# Side-chain substitutions in a minibinder against a bacterial PIN domain protein

The site on the target, a bacterial PIN domain-containing protein, posed a problem of mixed chemistry. Its helices and loops presented nonpolar side chains and proline rings among hydroxyl groups and polar backbone atoms, with an arginine nearby. Covering nonpolar surface is generally favorable, whereas taking a polar group out of water carries a cost, and a binder had to deal with both at once.

Target sequence: MPSSRLLLDTNVLLASLLSPDRLPKTTQTILTDPNHTILFSAVSLWEIAIKSSLRRPDFDFEPQDIYQLAQETGFTELPMESIHTFLLASLPWHHKDPFDRLLVAQAVTLPSRLLTTDAALVPYSPLVDCIAWES

Starting binder sequence: MSVEEEMREIADYVRRRYLEAVRDGEEVAIFKRTPRFYVFVVLADKPEGLVFQVVIISSSGRVRHGIGTVPNDYDLALEAILETIRRFIRELQ

Predicted complex (target, then binder):
């Protein structure tokens, strides 16, 4: 059994791949430790695809490029499965972002920790680790 | 296998895995599947105490879940987890 599995939310995924110095040093160390299995979700790729399709000037990422970079970095894809949606349907609405709520449901039903910068997710599970951006 | 037999199997498995994790100083993160139930149990040591979460999903997709907090007492936490599992299974019948 791996010593720890860590699911990244979409923002932490993007930072870890593109701007790792924005993350706390302790988080950077965890993300490079071979004893941790770092997971990224197909749900995050879906979110990226939607934002890319909107052609926002401040969002210049393609989901396939993020996927390839994550694989090259050694992160493991977590696919979407129907059991993830069963828990999602019963989660309270502490948070409005449907992608983040689904990521929480995935984390709880692995189980794995979920690394996020959004404190609004904390009430969903003790598995939610809320980190601050490095200033 | 009856629901009562599945409940006993789940409880015995969770107790064993919990005690192993606590003994070894590892995080409590347990998954058990039986014909009728998916059972997920986690425990974290937080400033407010030991926080546990139980999620049970039936084979038909019905869900019970909950989060509880107890004082920093791992025996008390295990008892609370097992009682929560039994309650959720009864509710899912």

The binder was a 93-residue miniprotein that faced the site with its β-strands. All structures and outcomes reported here were computed rather than measured, and real binding may differ. Each step was made on, and compared with, the best design up to that point, called the template.

## The second strand and the target surface opposite it

Step 1, p.Phe40Ala, removed a ring on the binder's second strand that had rested against target Ile83 and Thr109. The substitution was predicted to be neutral, and the template was unchanged. Ala40 only grazed target Val108, Thr109 and Pro111. However, binder Tyr38 now met target Thr109 and hydrogen-bonded to its backbone, and binder Val55 reached target Val108, so these neighbors may have made up for the missing ring.

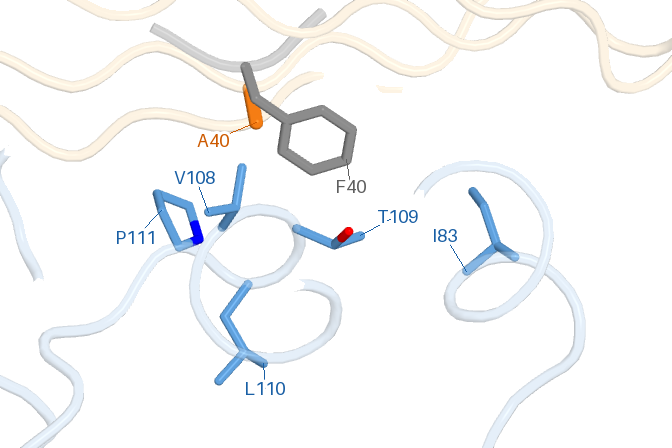
The p.Phe40Ala site with target Ile83, Val108, Thr109 and Pro111, showing the old side chain in gray, the new one in orange and target residues in blue. In every panel, a dashed line is a polar contact in that particular model; the text follows the consensus of the predictions, so the two can differ.

Step 2, p.Val42Ala, shortened a side chain on the same strand that had touched target Pro111, Pro126 and Leu127. This variant came out far ahead in the prediction and became the template. Ala42 retained only the contact with target Leu127, while binder Ala29 settled against target Pro111 and binder Ala44 against target Pro126. Binder Phe40 left target Ile83, and binder Lys46 left target Pro126. The branched valine had plausibly propped the sheet away from the rigid prolines, and a methyl group allowed a closer fit.

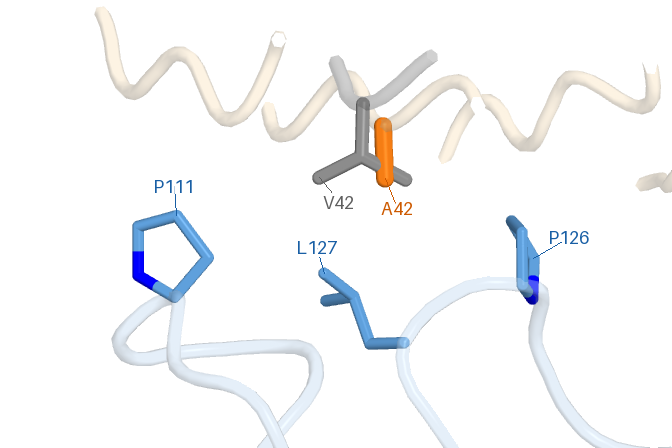
The p.Val42Ala site with target Pro111, Pro126 and Leu127.

In step 3, p.Ala44Tyr placed a phenol ring where the binder's methyl group had met target Pro126. The calculation strongly disfavored it, and it was set aside. No reliable bound arrangement emerged, so there were no new contacts to interpret. The ring may have been too large for the space beside the proline.

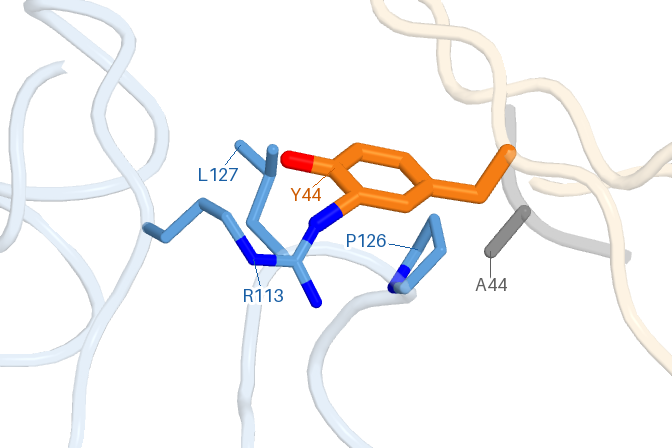
The p.Ala44Tyr site with target Arg113, Pro126 and Leu127.

Step 4, p.Tyr38Phe + p.Phe40Leu, altered binder residues that had lain against target Ile83 and Thr109, respectively. Together they were predicted to impair binding severely, and neither was kept. The binder could not be placed on the target with confidence. Loss of the tyrosine hydroxyl, the branched shape of leucine or their combination could have been responsible. The earlier tolerance of alanine at position 40 argued against loss of that ring as the sole cause.

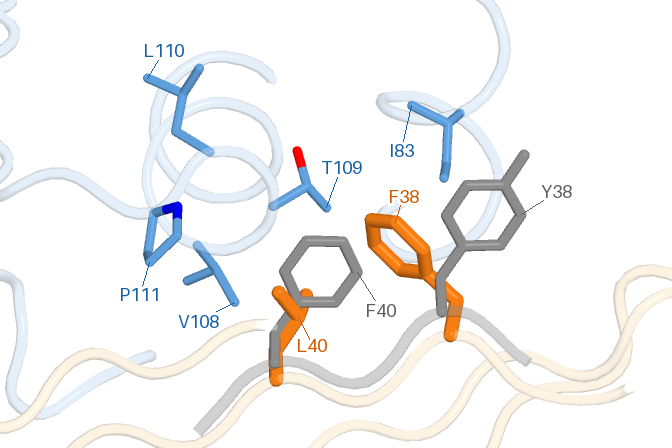
The p.Tyr38Phe + p.Phe40Leu sites with target Ile83, Val108, Thr109 and Pro111.

## The fourth strand and the center of the sheet

Step 5, p.Val63Tyr, enlarged a residue on the binder's fourth strand that had contacted Phe86 and Leu87 on a target helix. It was predicted to be highly deleterious, so valine stayed. The geometry of the complex became uncertain. A compact aliphatic group probably suited this nonpolar surface better than a long ring with a polar tip.

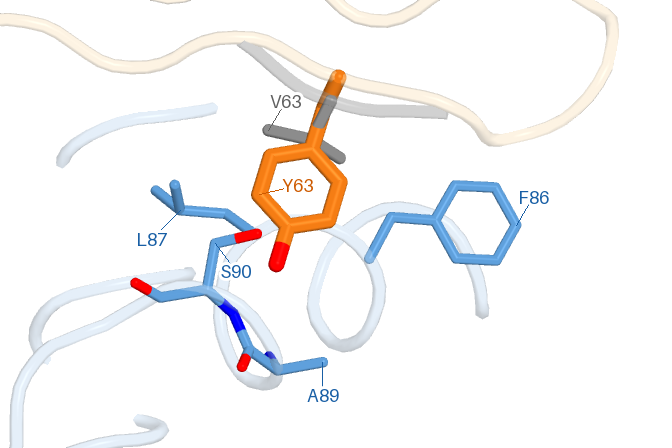
The p.Val63Tyr variant laid onto the template's pose, with target Phe86, Leu87, Ala89 and Ser90.

Step 6 was p.Ala42Phe + p.Ile67Asn. In the template, binder Ala42 touched target Leu127 and binder Ile67 touched target Tyr124. The pair came out far behind in the prediction and was dropped. Phe42 reached target Pro126 and Leu127, while Asn67 merely brushed Pro126. Binder Ala29, Ala44 and Val55 lost their respective contacts with target Pro111, Pro126 and Leu87. This pattern was consistent with bulk at position 42 lifting the sheet, although the polar replacement at position 67 could also have contributed.

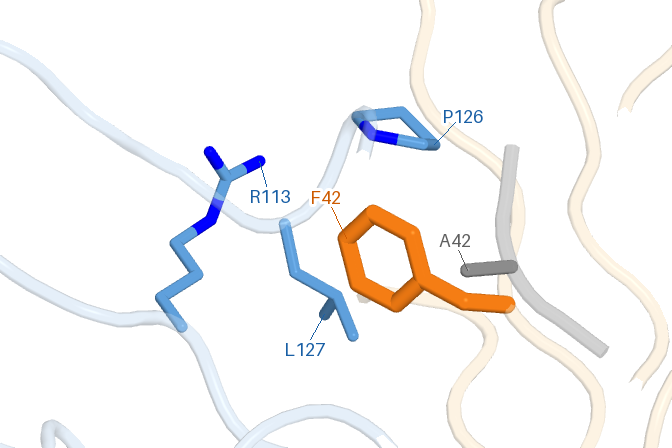
The p.Ala42Phe site with target Arg113, Pro126 and Leu127.

In step 7, p.Gln53Phe replaced a glutamine on the binder's third strand. It had fitted against target Val108, Ser125 and Pro126, forming hydrogen bonds to Ser125 and the backbone of Tyr124. The substitution was predicted to be very harmful and was not retained. No dependable model of the complex resulted. A phenyl ring cannot replace those hydrogen bonds and would probably have covered polar target atoms without giving them a partner.

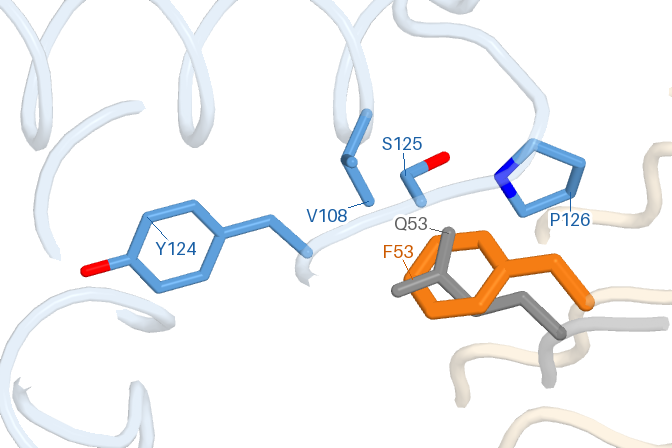
The p.Gln53Phe site with target Val108, Tyr124, Ser125 and Pro126.

Step 8, p.Phe40Arg, introduced a positive charge where the binder's ring had leaned on target Thr109. It was heavily disfavored by the calculation, and the template stood. The binder's position was left unresolved. Since alanine had been tolerated here in the starting design, the likelier problem was the burial of a long, charged side chain against a mostly nonpolar patch.

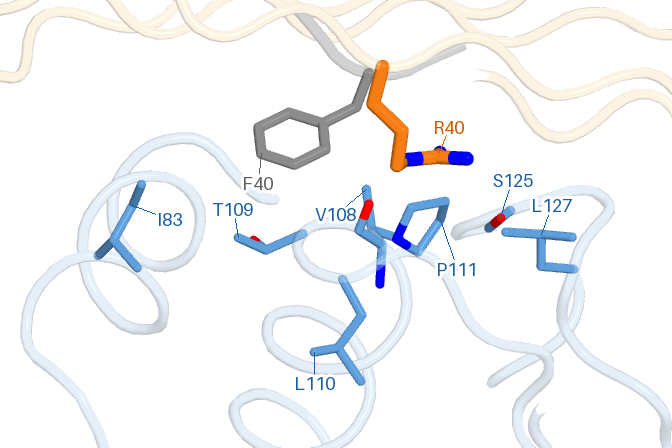
The p.Phe40Arg site with target Ile83, Val108, Thr109, Pro111 and Leu127.

Step 9, p.Ala44Phe, put a plain aromatic ring in place of the binder alanine adjoining target Pro126. This was predicted to impair binding greatly and was discarded. Again no trustworthy arrangement was obtained. The resemblance to step 3 suggested that the difficulty with tyrosine had been its ring more than its hydroxyl.

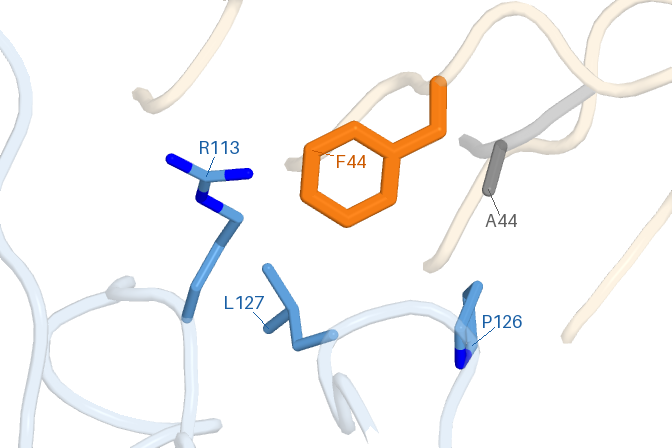
The p.Ala44Phe site with target Arg113, Pro126 and Leu127.

## Polar contacts around target Ser125 and Ser90

Step 10, p.Gln53Glu, exchanged the binder amide that bonded to target Ser125 and the Tyr124 backbone for a carboxylate of similar shape. The change was predicted to be harmless, but it offered no advantage and glutamine remained. Glu53 still touched target Val108 and Pro126 and hydrogen-bonded to Ser125, though no longer to Tyr124.

Elsewhere, binder Lys46 and Ile67 reached target Pro126, with the lysine coming near the like charge of target Arg113. Binder Ala29 parted from target Pro111, and binder His65 from target Ser90. Preserving the side chain's shape and its bond to Ser125 may have been enough to absorb these shifts.

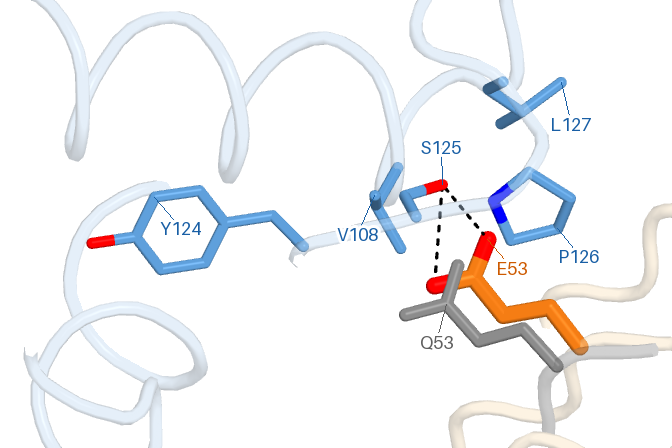
The p.Gln53Glu site with target Val108, Tyr124, Ser125 and Pro126.

Step 11 was p.Phe31Ser + p.His65Asn. Phe31, on the binder's first strand, had only skimmed target Leu110 and Pro111. Binder His65 had contacted target Leu87 and Ser90 and hydrogen-bonded to the Ser90 backbone. The pair was predicted to be beneficial, and both entered the template. Ser31 remained marginal to the interface, while Asn65 kept the contact with target Leu87 and gave up those with Ser90. The contacts did not explain the gain, and neither substitution could be credited alone.

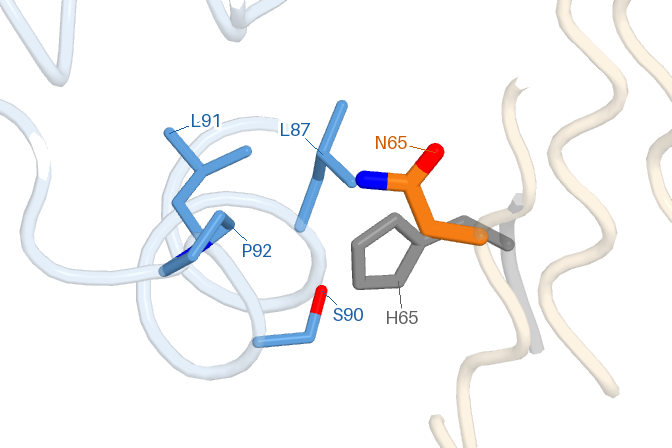
The p.His65Asn site with target Leu87, Ser90, Leu91 and Pro92.

In step 12, p.Gln53Leu set an aliphatic group where the binder's glutamine had bonded to target Tyr124 and Ser125 and touched Val108 and Pro126. The variant fell far behind in the prediction and was not carried forward. It gave no convincing placement on the target. Leucine is close to glutamine in size, so the results with phenylalanine, glutamate and leucine together pointed to a need for hydrogen bonding here.

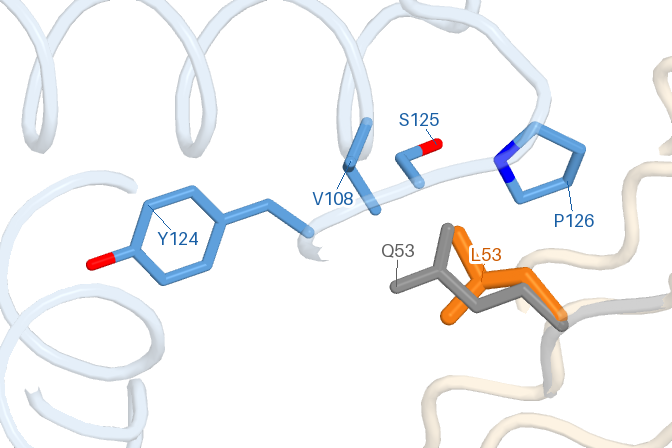
The p.Gln53Leu variant laid onto the template's pose, with target Val108, Tyr124, Ser125 and Pro126.

## The target's proline loops and helical patch

Step 13 applied p.Ala44Tyr to the template that now carried Ser31 and Asn65, in which binder Ala44 still met target Pro126. It was predicted to be strongly deleterious and was again left out. This time the contacts could be read. Tyr44 lay against target Arg113 and Pro126 and hydrogen-bonded to the arginine, and binder Lys46 also reached Pro126. These added contacts did not account for the outcome, although accommodating the ring may have cost more than they returned.

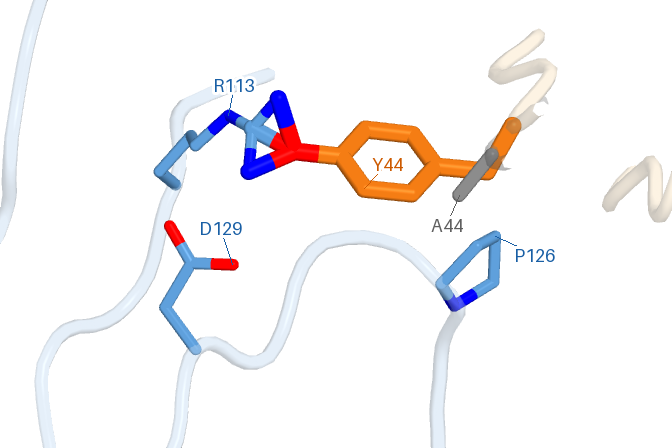
The p.Ala44Tyr site with target Arg113, Pro126 and Asp129.

Step 14, p.Ala44Val, gave the same binder position, next to target Pro126, a small branched side chain. The calculation favored it, and it became the template. Val44 maintained the proline contact, and binder Lys46 now rested on that proline and hydrogen-bonded to its backbone. Binder Ile57 lost contact with target Ile83. Valine, which is well suited to β-strands, probably filled a modest space that the aromatic rings had overfilled.

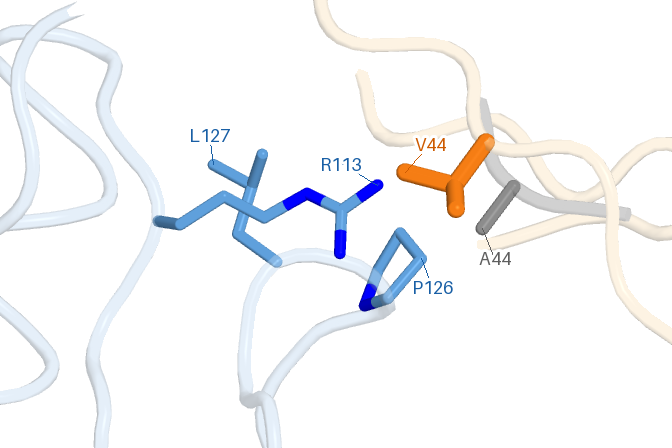
The p.Ala44Val site with target Arg113, Pro126 and Leu127.

Step 15, p.Val51Met, lengthened a residue on the binder's third strand that also bordered target Pro126. Predicted binding was essentially unchanged, and valine was retained. Met51 touched the same proline and gained no other partner, suggesting that its extra length went unused.

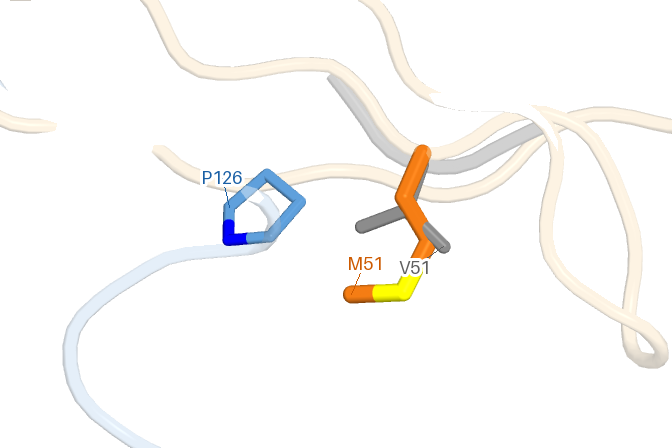
The p.Val51Met site with target Pro126.

In step 16, p.Ala29Leu enlarged a residue on the binder's first strand that by then made only glancing contact with target Pro111. The variant came out level in the prediction and was not adopted. Leu29 made fuller contact with the proline, but covering more of that ring apparently added little.

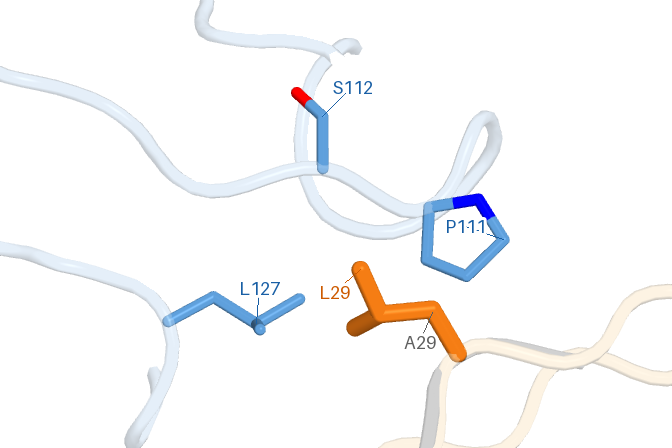
The p.Ala29Leu site with target Pro111, Ser112 and Leu127.

Step 17, p.Ile57Ala, trimmed a side chain on the binder's third strand that had rested on target Phe86. It was predicted to impair binding, so isoleucine stayed. Ala57 touched target Ile83 instead, as did binder Phe40. These contacts seemingly did not replace the nonpolar packing of isoleucine against the target's aromatic ring.

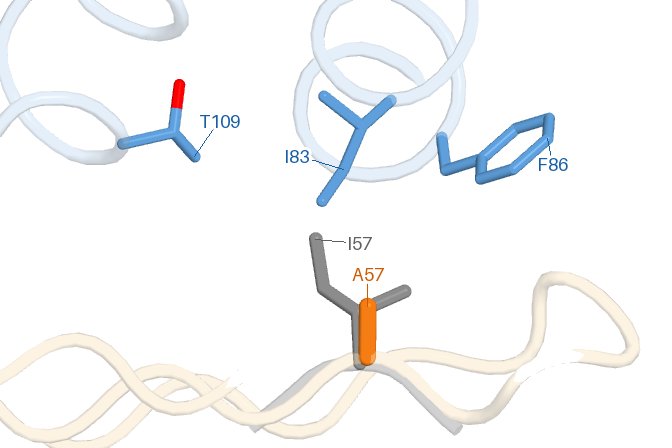
The p.Ile57Ala site with target Ile83, Phe86 and Thr109.

## The interface as a whole

The best design was the template from step 14, carrying p.Phe31Ser + p.Val42Ala + p.Ala44Val + p.His65Asn. It came out far ahead of the starting design in the prediction, and its interface was modeled with confidence.

Final binder sequence: MSVEEEMREIADYVRRRYLEAVRDGEEVAISKRTPRFYVFVALVDKPEGLVFQVVIISSSGRVRNGIGTVPNDYDLALEAILETIRRFIRELQ

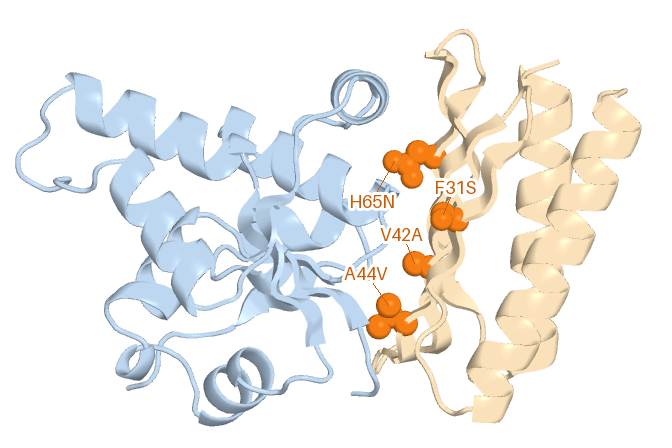
The final complex, with the target in pale blue, the binder in pale orange and side chains that differ from the start as orange spheres.

The predictions favored a sheet with small side chains facing target Pro126 and Leu127: alanine at binder position 42 and valine at 44. At binder position 53 they favored a side chain able to hydrogen-bond to target Ser125, either glutamine or glutamate. Binder Val55, Ile57 and Val63 covered the target's Phe86 and Leu87 patch with aliphatic groups, and binder Tyr38 met target Ile83. Binder Lys46 bonded to the backbone of target Pro126 and binder Glu27 formed a salt bridge with target Arg113, although neither position was varied. Binder Ser31 and Asn65 were favored as a pair, while larger side chains at 29 and 51 brought no predicted gain.

By the same calculations, the features to avoid in a binder were aromatic rings at 44, tyrosine at 63, nonpolar residues at 53, arginine at 40 and truncation at 57. Extra bulk at 42 was also disfavored, as was Phe38 combined with Leu40. Overall, the predictions favored nonpolar side chains sized to the available space around a polar contact at position 53.